A binder at this site on glyoxalase faces a problem of mixed chemistry. Strands and loops set aromatic and aliphatic side chains beside charged groups and open stretches of backbone, so covering the greasy parts also means making room for polar neighbors that would otherwise face water.

Target sequence: MELQRAVPILSVADVEAAVQEYSALLGLDVPMNHGWIATLGSPGGAQFSVMSRDRTAPCNPDMSVEVSDVDVAFARAREGGVEIVHPLQDEDWGVRRFFFRTADGQVVNVLSHRHR

Starting binder, a 124-residue nanobody: EVQLVESGGGVVQPGRSLRLSCAASGFTLSSYAMHWVRQAPGKGLEWIGYINSDGKKYYNPSLKSLVTISRDDSTNTLYLQMNSLRAEDTAIYYCAKDRYPEYSPFGFPEFLYWGKGTLVTVSS

In silico complex, binder last:
Amino acid sequence: MELQRAVPILSVADVEAAVQEYSALLGLDVPMNHGWIATLGSPGGAQFSVMSRDRTAPCNPDMSVEVSDVDVAFARAREGGVEIVHPLQDEDWGVRRFFFRTADGQVVNVLSHRHR
Amino acid sequence: EVQLVESGGGVVQPGRSLRLSCAASGFTLSSYAMHWVRQAPGKGLEWIGYINSDGKKYYNPSLKSLVTISRDDSTNTLYLQMNSLRAEDTAIYYCAKDRYPEYSPFGFPEFLYWGKGTLVTVSS
Repeated sequence: MELQRAVPILSVADVEAAVQEYSALLGLDVPMNHGWIATLGSPGGAQFSVMSRDRTAPCNPDMSVEVSDVDVAFARAREGGVEIVHPLQDEDWGVRRFFFRTADGQVVNVLSHRHR
Repeated sequence: EVQLVESGGGVVQPGRSLRLSCAASGFTLSSYAMHWVRQAPGKGLEWIGYINSDGKKYYNPSLKSLVTISRDDSTNTLYLQMNSLRAEDTAIYYCAKDRYPEYSPFGFPEFLYWGKGTLVTVSS
């Protein structure tokens, strides 16, 4: 299992307002914007996301990490006794993910792409 | 060997419709997530939407009522239908190939290959 990418997530009240503020202040591209979540920065480069409250999950994650094998990551988290905040499952939009909570209280979204 | 060629841009009046094409070669278009993005003069990239390998489509909510993404697997071509065009839709429009067959809101935008773009100018 290999860490492929990690992206910080900032919870914000208004995603469009946050996108406008960060893109204007820092001159950033917006390579992804679903409305309730947007990613700022370079495609394939340094990025971060802003998101509103996700009503489909118990809480927003503070960071997303992409790993080569999320099932291995989940097995390690279970063995280590880590608090699972969102169960390991396939999502309709094409990733397999779970959330865990660190000892310091951060929530991490761990994902792999479901295909290939 | 992967190539993406956008076409269909030009000057159009506000309120009109336009369909852009993206001809893909060197890979099977339906095996990957494909994106449309645009860049207005003096601005950074703005994401329009994508279509996953399974055919599901996702759009930037500010544009959702104005655009439709589709593809024709027999011609290996991606399309962007734009309706009710406004002056602020003036931009260079690009198609981009994702690394993965499926892409999600929690994924990491990584456009491995880009087209050269096609210019759309909305002007009265």

None of these binders has been made or assayed, and all structures and binding effects are computed predictions. Numbering is sequential along each chain and follows no antibody scheme. Each round begins from the running best, initially the starting binder, and its replacements carry forward only where stated.

## Round 1

Q: In the binder's CDR3 loop, Y103 rests on target M32, and P105 on target H34, W36 and W93. What does Y103→V + P105→R do?

A: The variant is predicted to bind more weakly, and no reliable bound structure emerges. A long, charged arginine may suit that aromatic cluster poorly, though either replacement could be responsible.

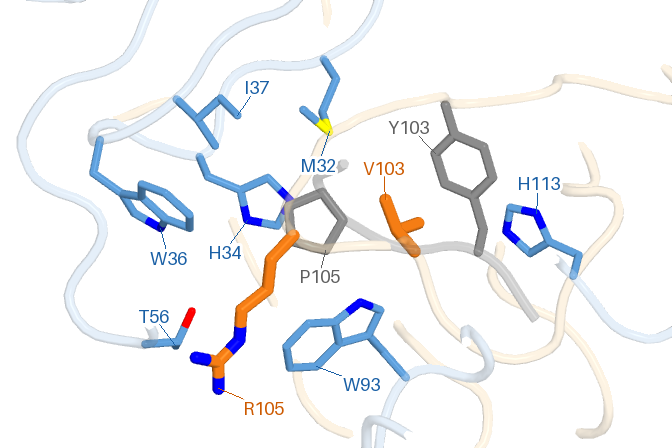
Y103→V + P105→R is shown near target M32, H34, W36 and W93, with old side chains gray, new ones orange and target residues blue. Dashes in these pictures mark polar contacts in a single prediction; the text counts only contacts that most of the models share.

## Round 2

Q: Binder F106 sits among target W36, I37, M51, W93 and R97, while binder E110 touches target G44 and forms a salt bridge with R5. How does F106→Y + E110→Q fare?

A: Predicted binding is about the same. Y106 hydrogen-bonds to target D54, and the neutral Q110 touches target R5 without the salt bridge. Gain and loss may cancel, or both may be small.

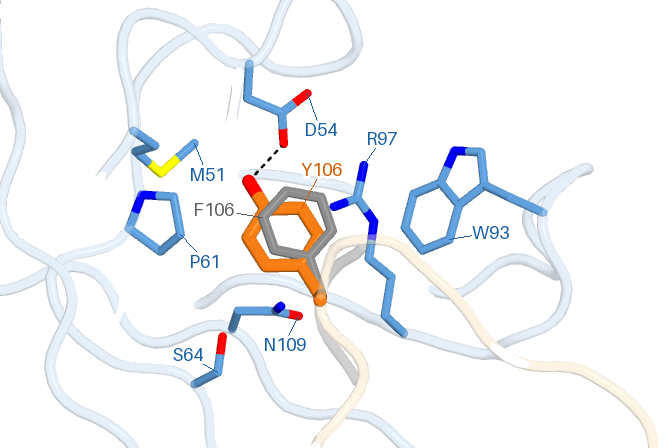
F106→Y is shown with target M51, D54, W93 and R97.

## Round 3

Q: Binder P109 lies against target P31, M32 and T39, and its backbone hydrogen-bonds to target G44 and Q47. What follows from P109→V?

A: This replacement is predicted to boost binding and joins the running best. V109 keeps both hydrogen bonds and meets target P31, T39 and P43, while its neighbors in CDR3 shift their contacts. A compact branched side chain, free of proline's ring constraint, may let the loop settle better.

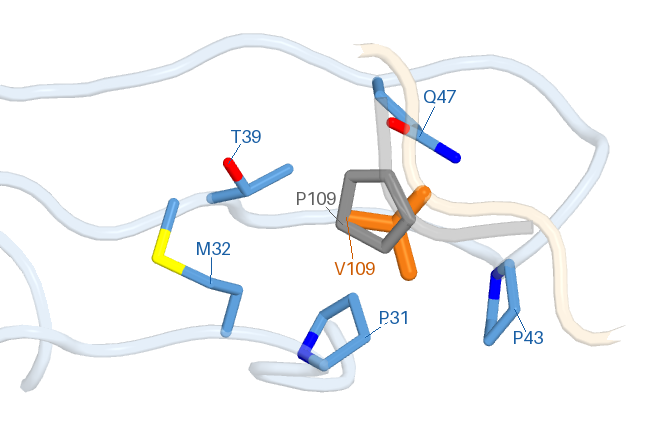
P109→V appears beside target P31, M32, T39, P43 and Q47.

## Round 4

Q: Binder V109 now nestles among target P31, T39 and P43. What is the effect of V109→W?

A: The predicted effect is strongly negative. The binder cannot be placed with confidence, probably because an indole is too bulky where the backbones of the two proteins come so close.

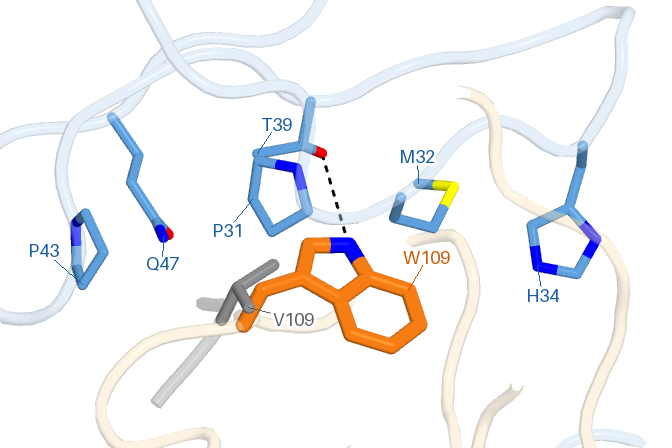
V109→W is drawn with target P31, T39 and P43.

## Round 5

Q: Binder F108 covers target R5, V7, G44, G45 and Q47. What happens with F108→E?

A: The design is predicted to bind far more weakly and has no dependable pose. Glutamate could in principle pair with target R5, but it likely cannot replace a flat ring spread across valine and glycine surfaces.

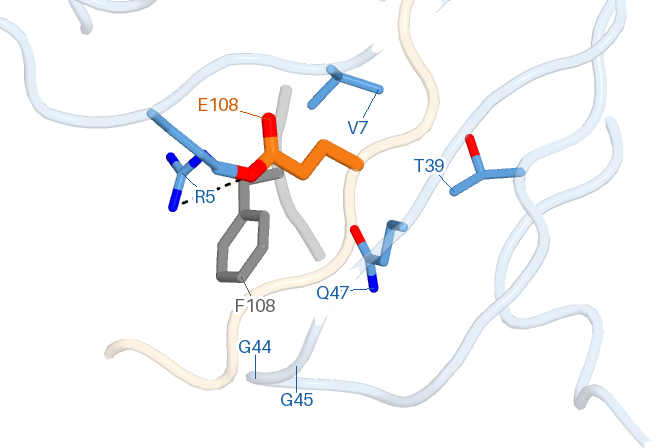
F108→E is shown near target R5, V7, G44, G45 and Q47.

## Round 6

Q: Binder F106 currently contacts target I9, W36, I37, M51, D54, P61 and W93. What does F106→Y do alone?

A: Predicted binding hardly moves. Tyrosine keeps those neighbors and adds a hydrogen bond to target D54, which may only repay the cost of stripping water from the two polar groups.

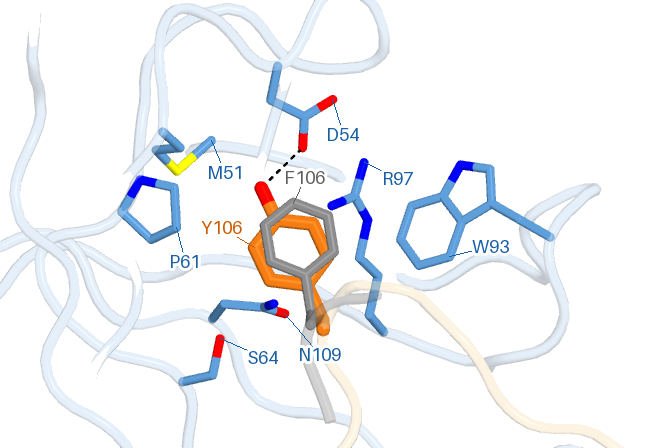
F106→Y appears among target M51, D54, P61 and W93.

## Round 7

Q: Binder E102 touches target G94 and H115. How does E102→D, which keeps the charge on a shorter side chain, compare?

A: The predicted effect is neutral. D102 only grazes target W93 and G94, suggesting that the glutamate's contacts contribute little.

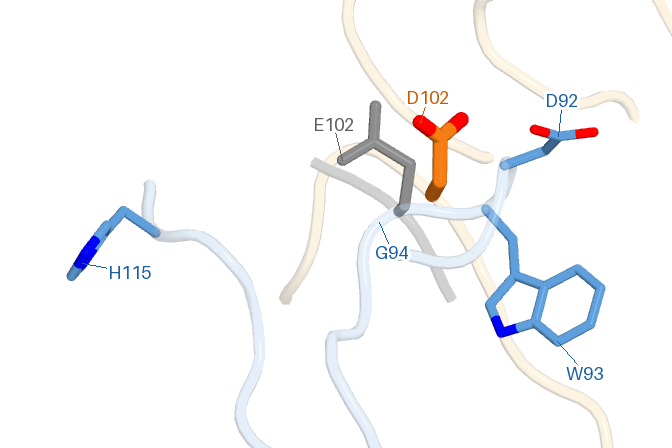
E102→D is drawn beside target W93, G94 and H115.

## Round 8

Q: Binder S104 brushes target W93, V95 and H113, while binder F108 lies over target R5, V7, G44, G45 and Q47. What comes of S104→A + F108→H?

A: Together they are predicted to diminish binding sharply, leaving no trustworthy complex to inspect. Round 5 casts suspicion on the histidine, which is smaller and more polar than phenylalanine, but the alanine is not tested separately.

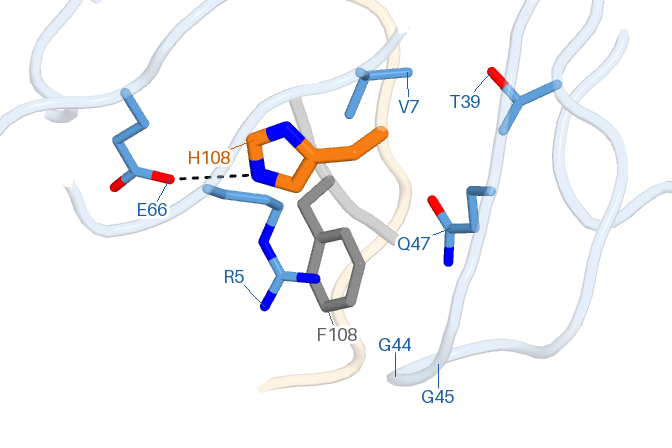
F108→H is shown with target R5, V7, G44 and Q47.

## Round 9

Q: Binder Y100 hydrogen-bonds to target R5 and E66 and leans on H113. What does Y100→W bring?

A: It brings a large negative predicted effect, and the bound arrangement becomes uncertain. Tryptophan lacks the hydroxyl and needs more room, and either difference could unsettle this polar corner.

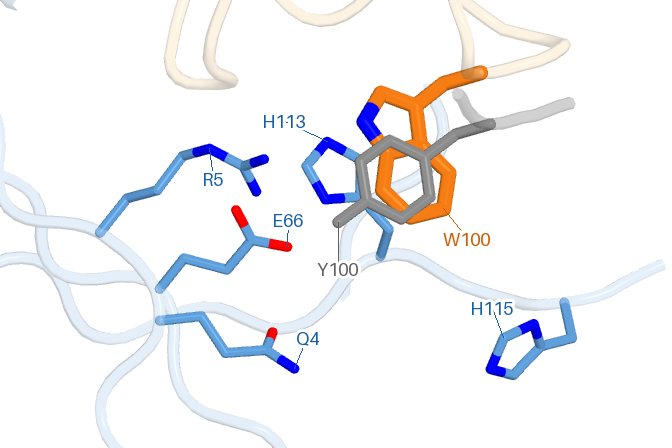
Y100→W appears near target R5, E66 and H113.

## Round 10

Q: Binder F108 still spans target R5, V7, G44, G45 and Q47. How does F108→W fare?

A: The variant is predicted to bind about as tightly as the running best. W108 covers the same residues and hydrogen-bonds to the backbone of target G45. Alongside the glutamate and histidine results, this suggests a preference for a broad, mostly nonpolar ring.

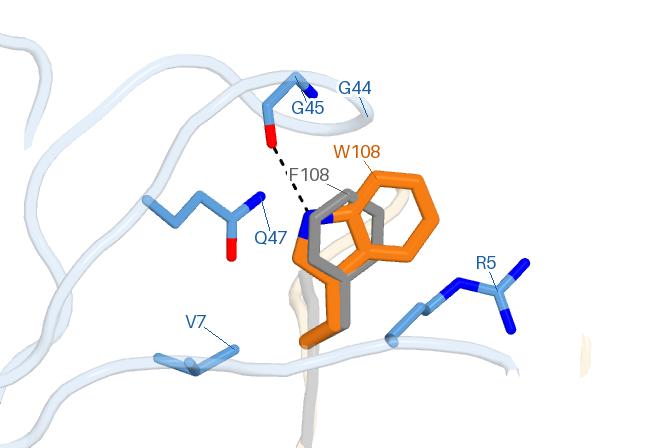
F108→W is drawn with target R5, V7, G44, G45 and Q47.

## Round 11

Q: Binder Y103 contacts target M32, and binder F111 contacts target P31 and P43. What is the result of Y103→F + F111→I?

A: The pair is predicted to diminish binding. F103 still meets target M32, whereas I111 makes no lasting contact. Aromatic faces sit well against proline rings, so losing F111 is the likelier cause, although the pairing leaves that unproven.

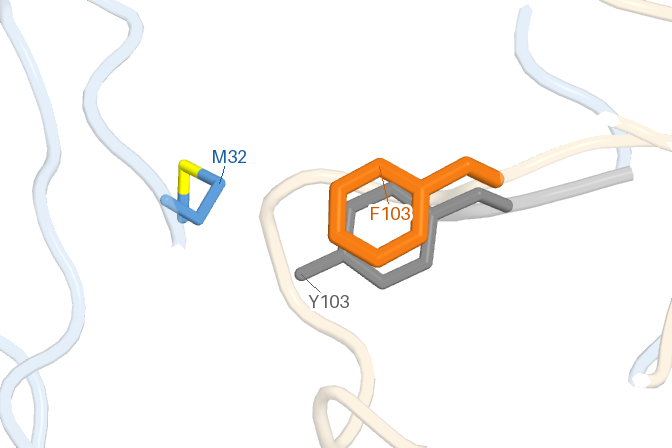
Y103→F is shown beside target M32.

## Round 12

Q: Binder V109 and F111 both touch target P31 and P43, and V109 also reaches target T39. What happens with V109→Y + F111→R?

A: This design is predicted to bind much more weakly, with no convincing placement on the target. Tyrosine may crowd position 109, as tryptophan seems to, and arginine puts a charge by two nonpolar prolines. Their shares cannot be separated.

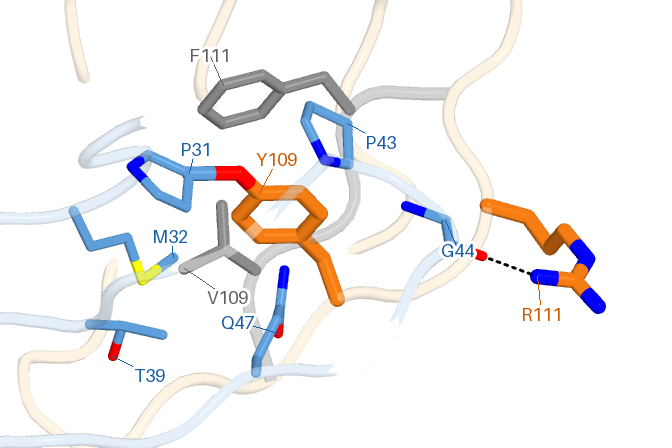
V109→Y + F111→R appears with target P31, T39 and P43.

## Round 13

Q: Binder N52, in CDR2, makes only glancing contact with target W93. What does N52→H change?

A: It changes little in predicted binding. H52 likewise just skims target W93, and a few contacts shift elsewhere. The position appears to be peripheral.

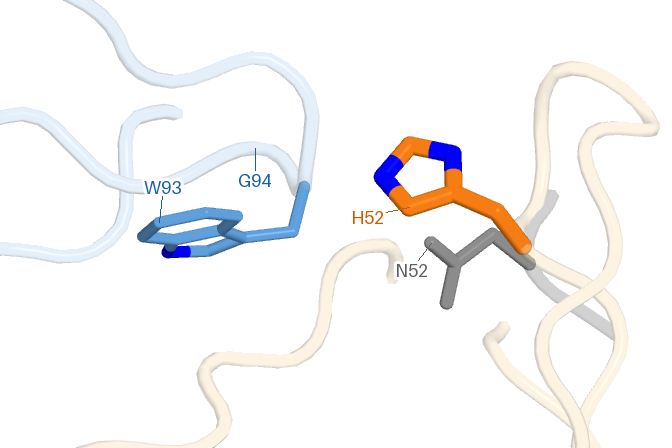
N52→H is drawn near target W93 and G94.

## Round 14

Q: Binder S104 is just within reach of target W93, V95 and H113. How does S104→E compare?

A: No clear difference in binding is predicted. E104 hydrogen-bonds to target W93 and lies against target V95 and L111, but binder F106 loses its contact with W93. One interaction may simply be traded for another.

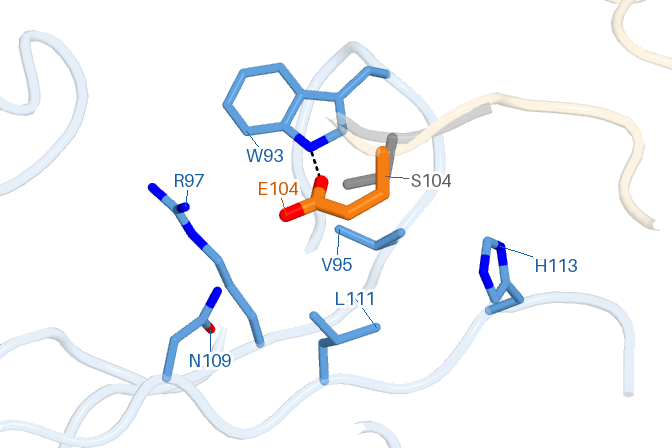
S104→E is shown among target W93, V95, L111 and H113.

## Round 15

Q: The binder's own D54, in CDR2, has no persistent target contact, and binder Y103 rests on target M32. What follows from D54→E + Y103→P?

A: The variant is predicted to bind far more tightly and becomes the running best. E54 also lacks a steady partner, P103 stays on target M32, and binder V109 now touches that methionine too. These contacts hardly explain so large a gain. Proline may hold CDR3 in a favorable shape, but neither replacement is tested alone.

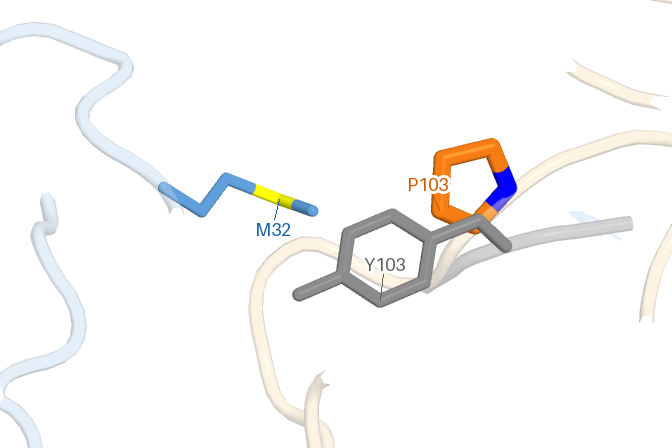
Y103→P appears next to target M32.

## Round 16

Q: Binder P105 now sits against target W36 and W93, and binder F111 against target P31 and P43. What does P105→L + F111→L do?

A: The predicted effect is strongly negative. Binder L105 touches target H34 and W93 but misses W36, and binder L111 retains only target P43. Both positions remain hydrophobic, so shape or rigidity probably matters at one or both.

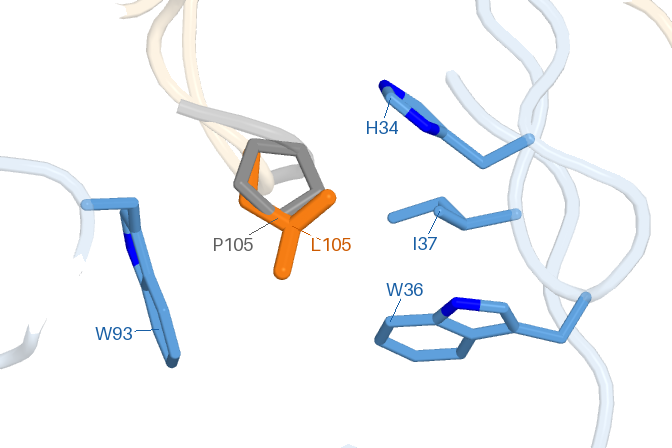
P105→L is drawn with target H34, W36, I37 and W93.

## Round 17

Q: Binder F106 now contacts target W36, I37, M51, P61, W93 and R97, and its backbone hydrogen-bonds to target S64. What does F106→Y do in this setting?

A: Predicted binding again stays level. Y106 gains target I9 and the hydrogen bond to target D54 while giving up R97. The pocket seems to accept either ring.

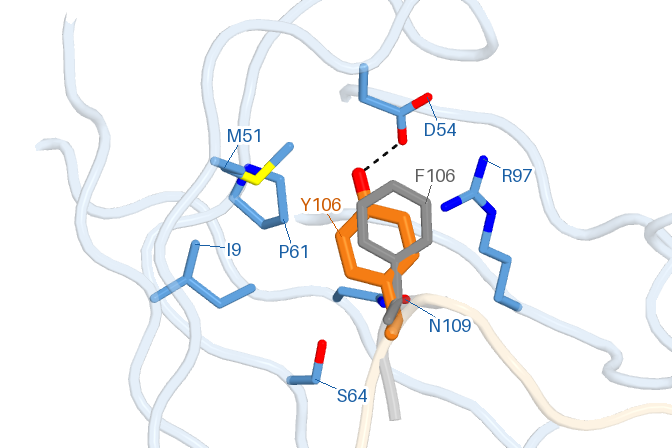
F106→Y is shown near target I9, M51, D54, S64 and R97.

## Round 18

Q: Binder F111 bridges target P31 and P43. What is the effect of F111→T?

A: This single replacement is predicted to diminish binding greatly. T111 scarcely reaches target P43 and G44, and binder L45, F106 and E110 also lose contacts. The phenyl ring apparently both covers the prolines and steadies the surrounding interface.

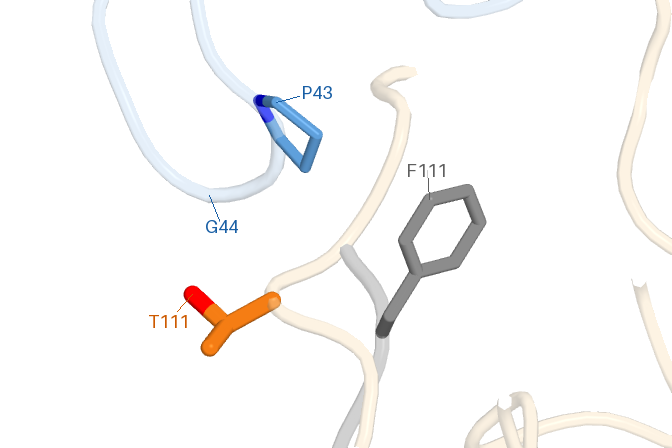
F111→T appears by target P43 and G44, with the old binder overlaid on the new pose.

## Round 19

Q: Binder Y100 now touches only target H113, while binder P105 meets target W36 and W93. How does Y100→F + P105→N fare?

A: The design is predicted to bind much more weakly. F100 stays on target H113, but N105 has only faint contact with target H34, W36, I37 and W93. Swapping a rigid nonpolar ring for a polar amide is the more plausible cause, though it is not isolated.

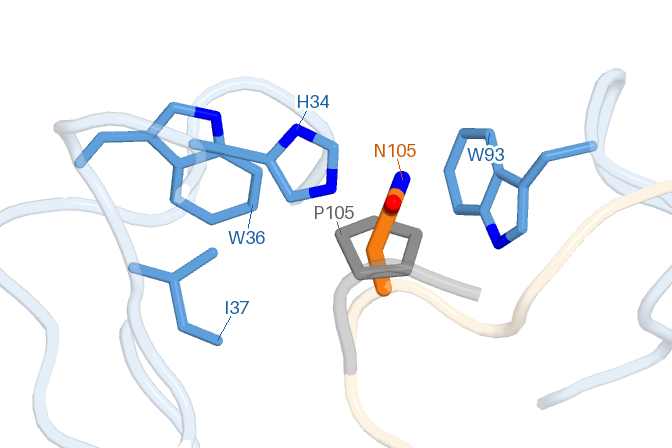
P105→N is drawn beside target H34, W36, I37 and W93.

## What the predictions favor

The overall best design carries D54→E + Y103→P + P109→V. It is predicted to bind far more tightly than the starting binder, and its modelled interface is moderately confident.

Final sequence: EVQLVESGGGVVQPGRSLRLSCAASGFTLSSYAMHWVRQAPGKGLEWIGYINSEGKKYYNPSLKSLVTISRDDSTNTLYLQMNSLRAEDTAIYYCAKDRYPEPSPFGFVEFLYWGKGTLVTVSS

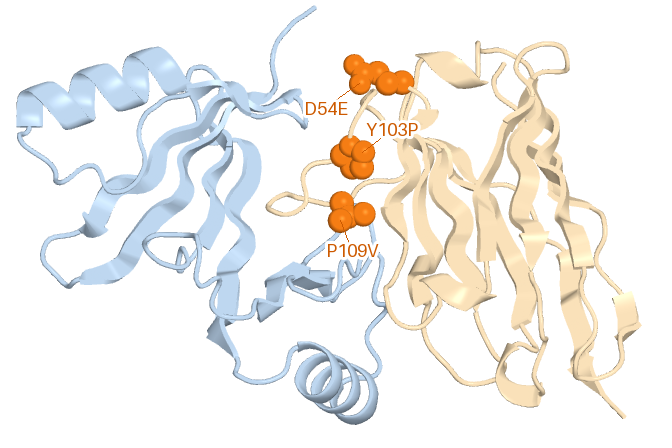
The final complex shows the target in pale blue and the binder in pale orange, with D54→E + Y103→P + P109→V as orange spheres.

In the models, binder framework residues L45 and W47 hydrogen-bond to the backbone of target V30, while CDR3 carries most of the interface. The predictions favor phenylalanine or tyrosine at binder position 106, in the pocket lined by target W36, I37 and M51, and phenylalanine or tryptophan at binder position 108, over target R5, V7 and G44. They also favor the binder's compact V109 and its F111 against target P31 and P43. Binder P103 is favored together with E54, and P105 seems worth keeping against the target's tryptophans, although both conclusions rest on paired replacements.

On the binder, the predictions argue against bulky rings at 109, tryptophan at 100, a charged or small polar side chain at 108, and loss of the aromatic ring at 111. Extra hydrogen bonds from 104, 106 or 108 bring no clear predicted gain. Above all, this target appears to want well-fitted nonpolar rings on a loop shaped to hold them in place.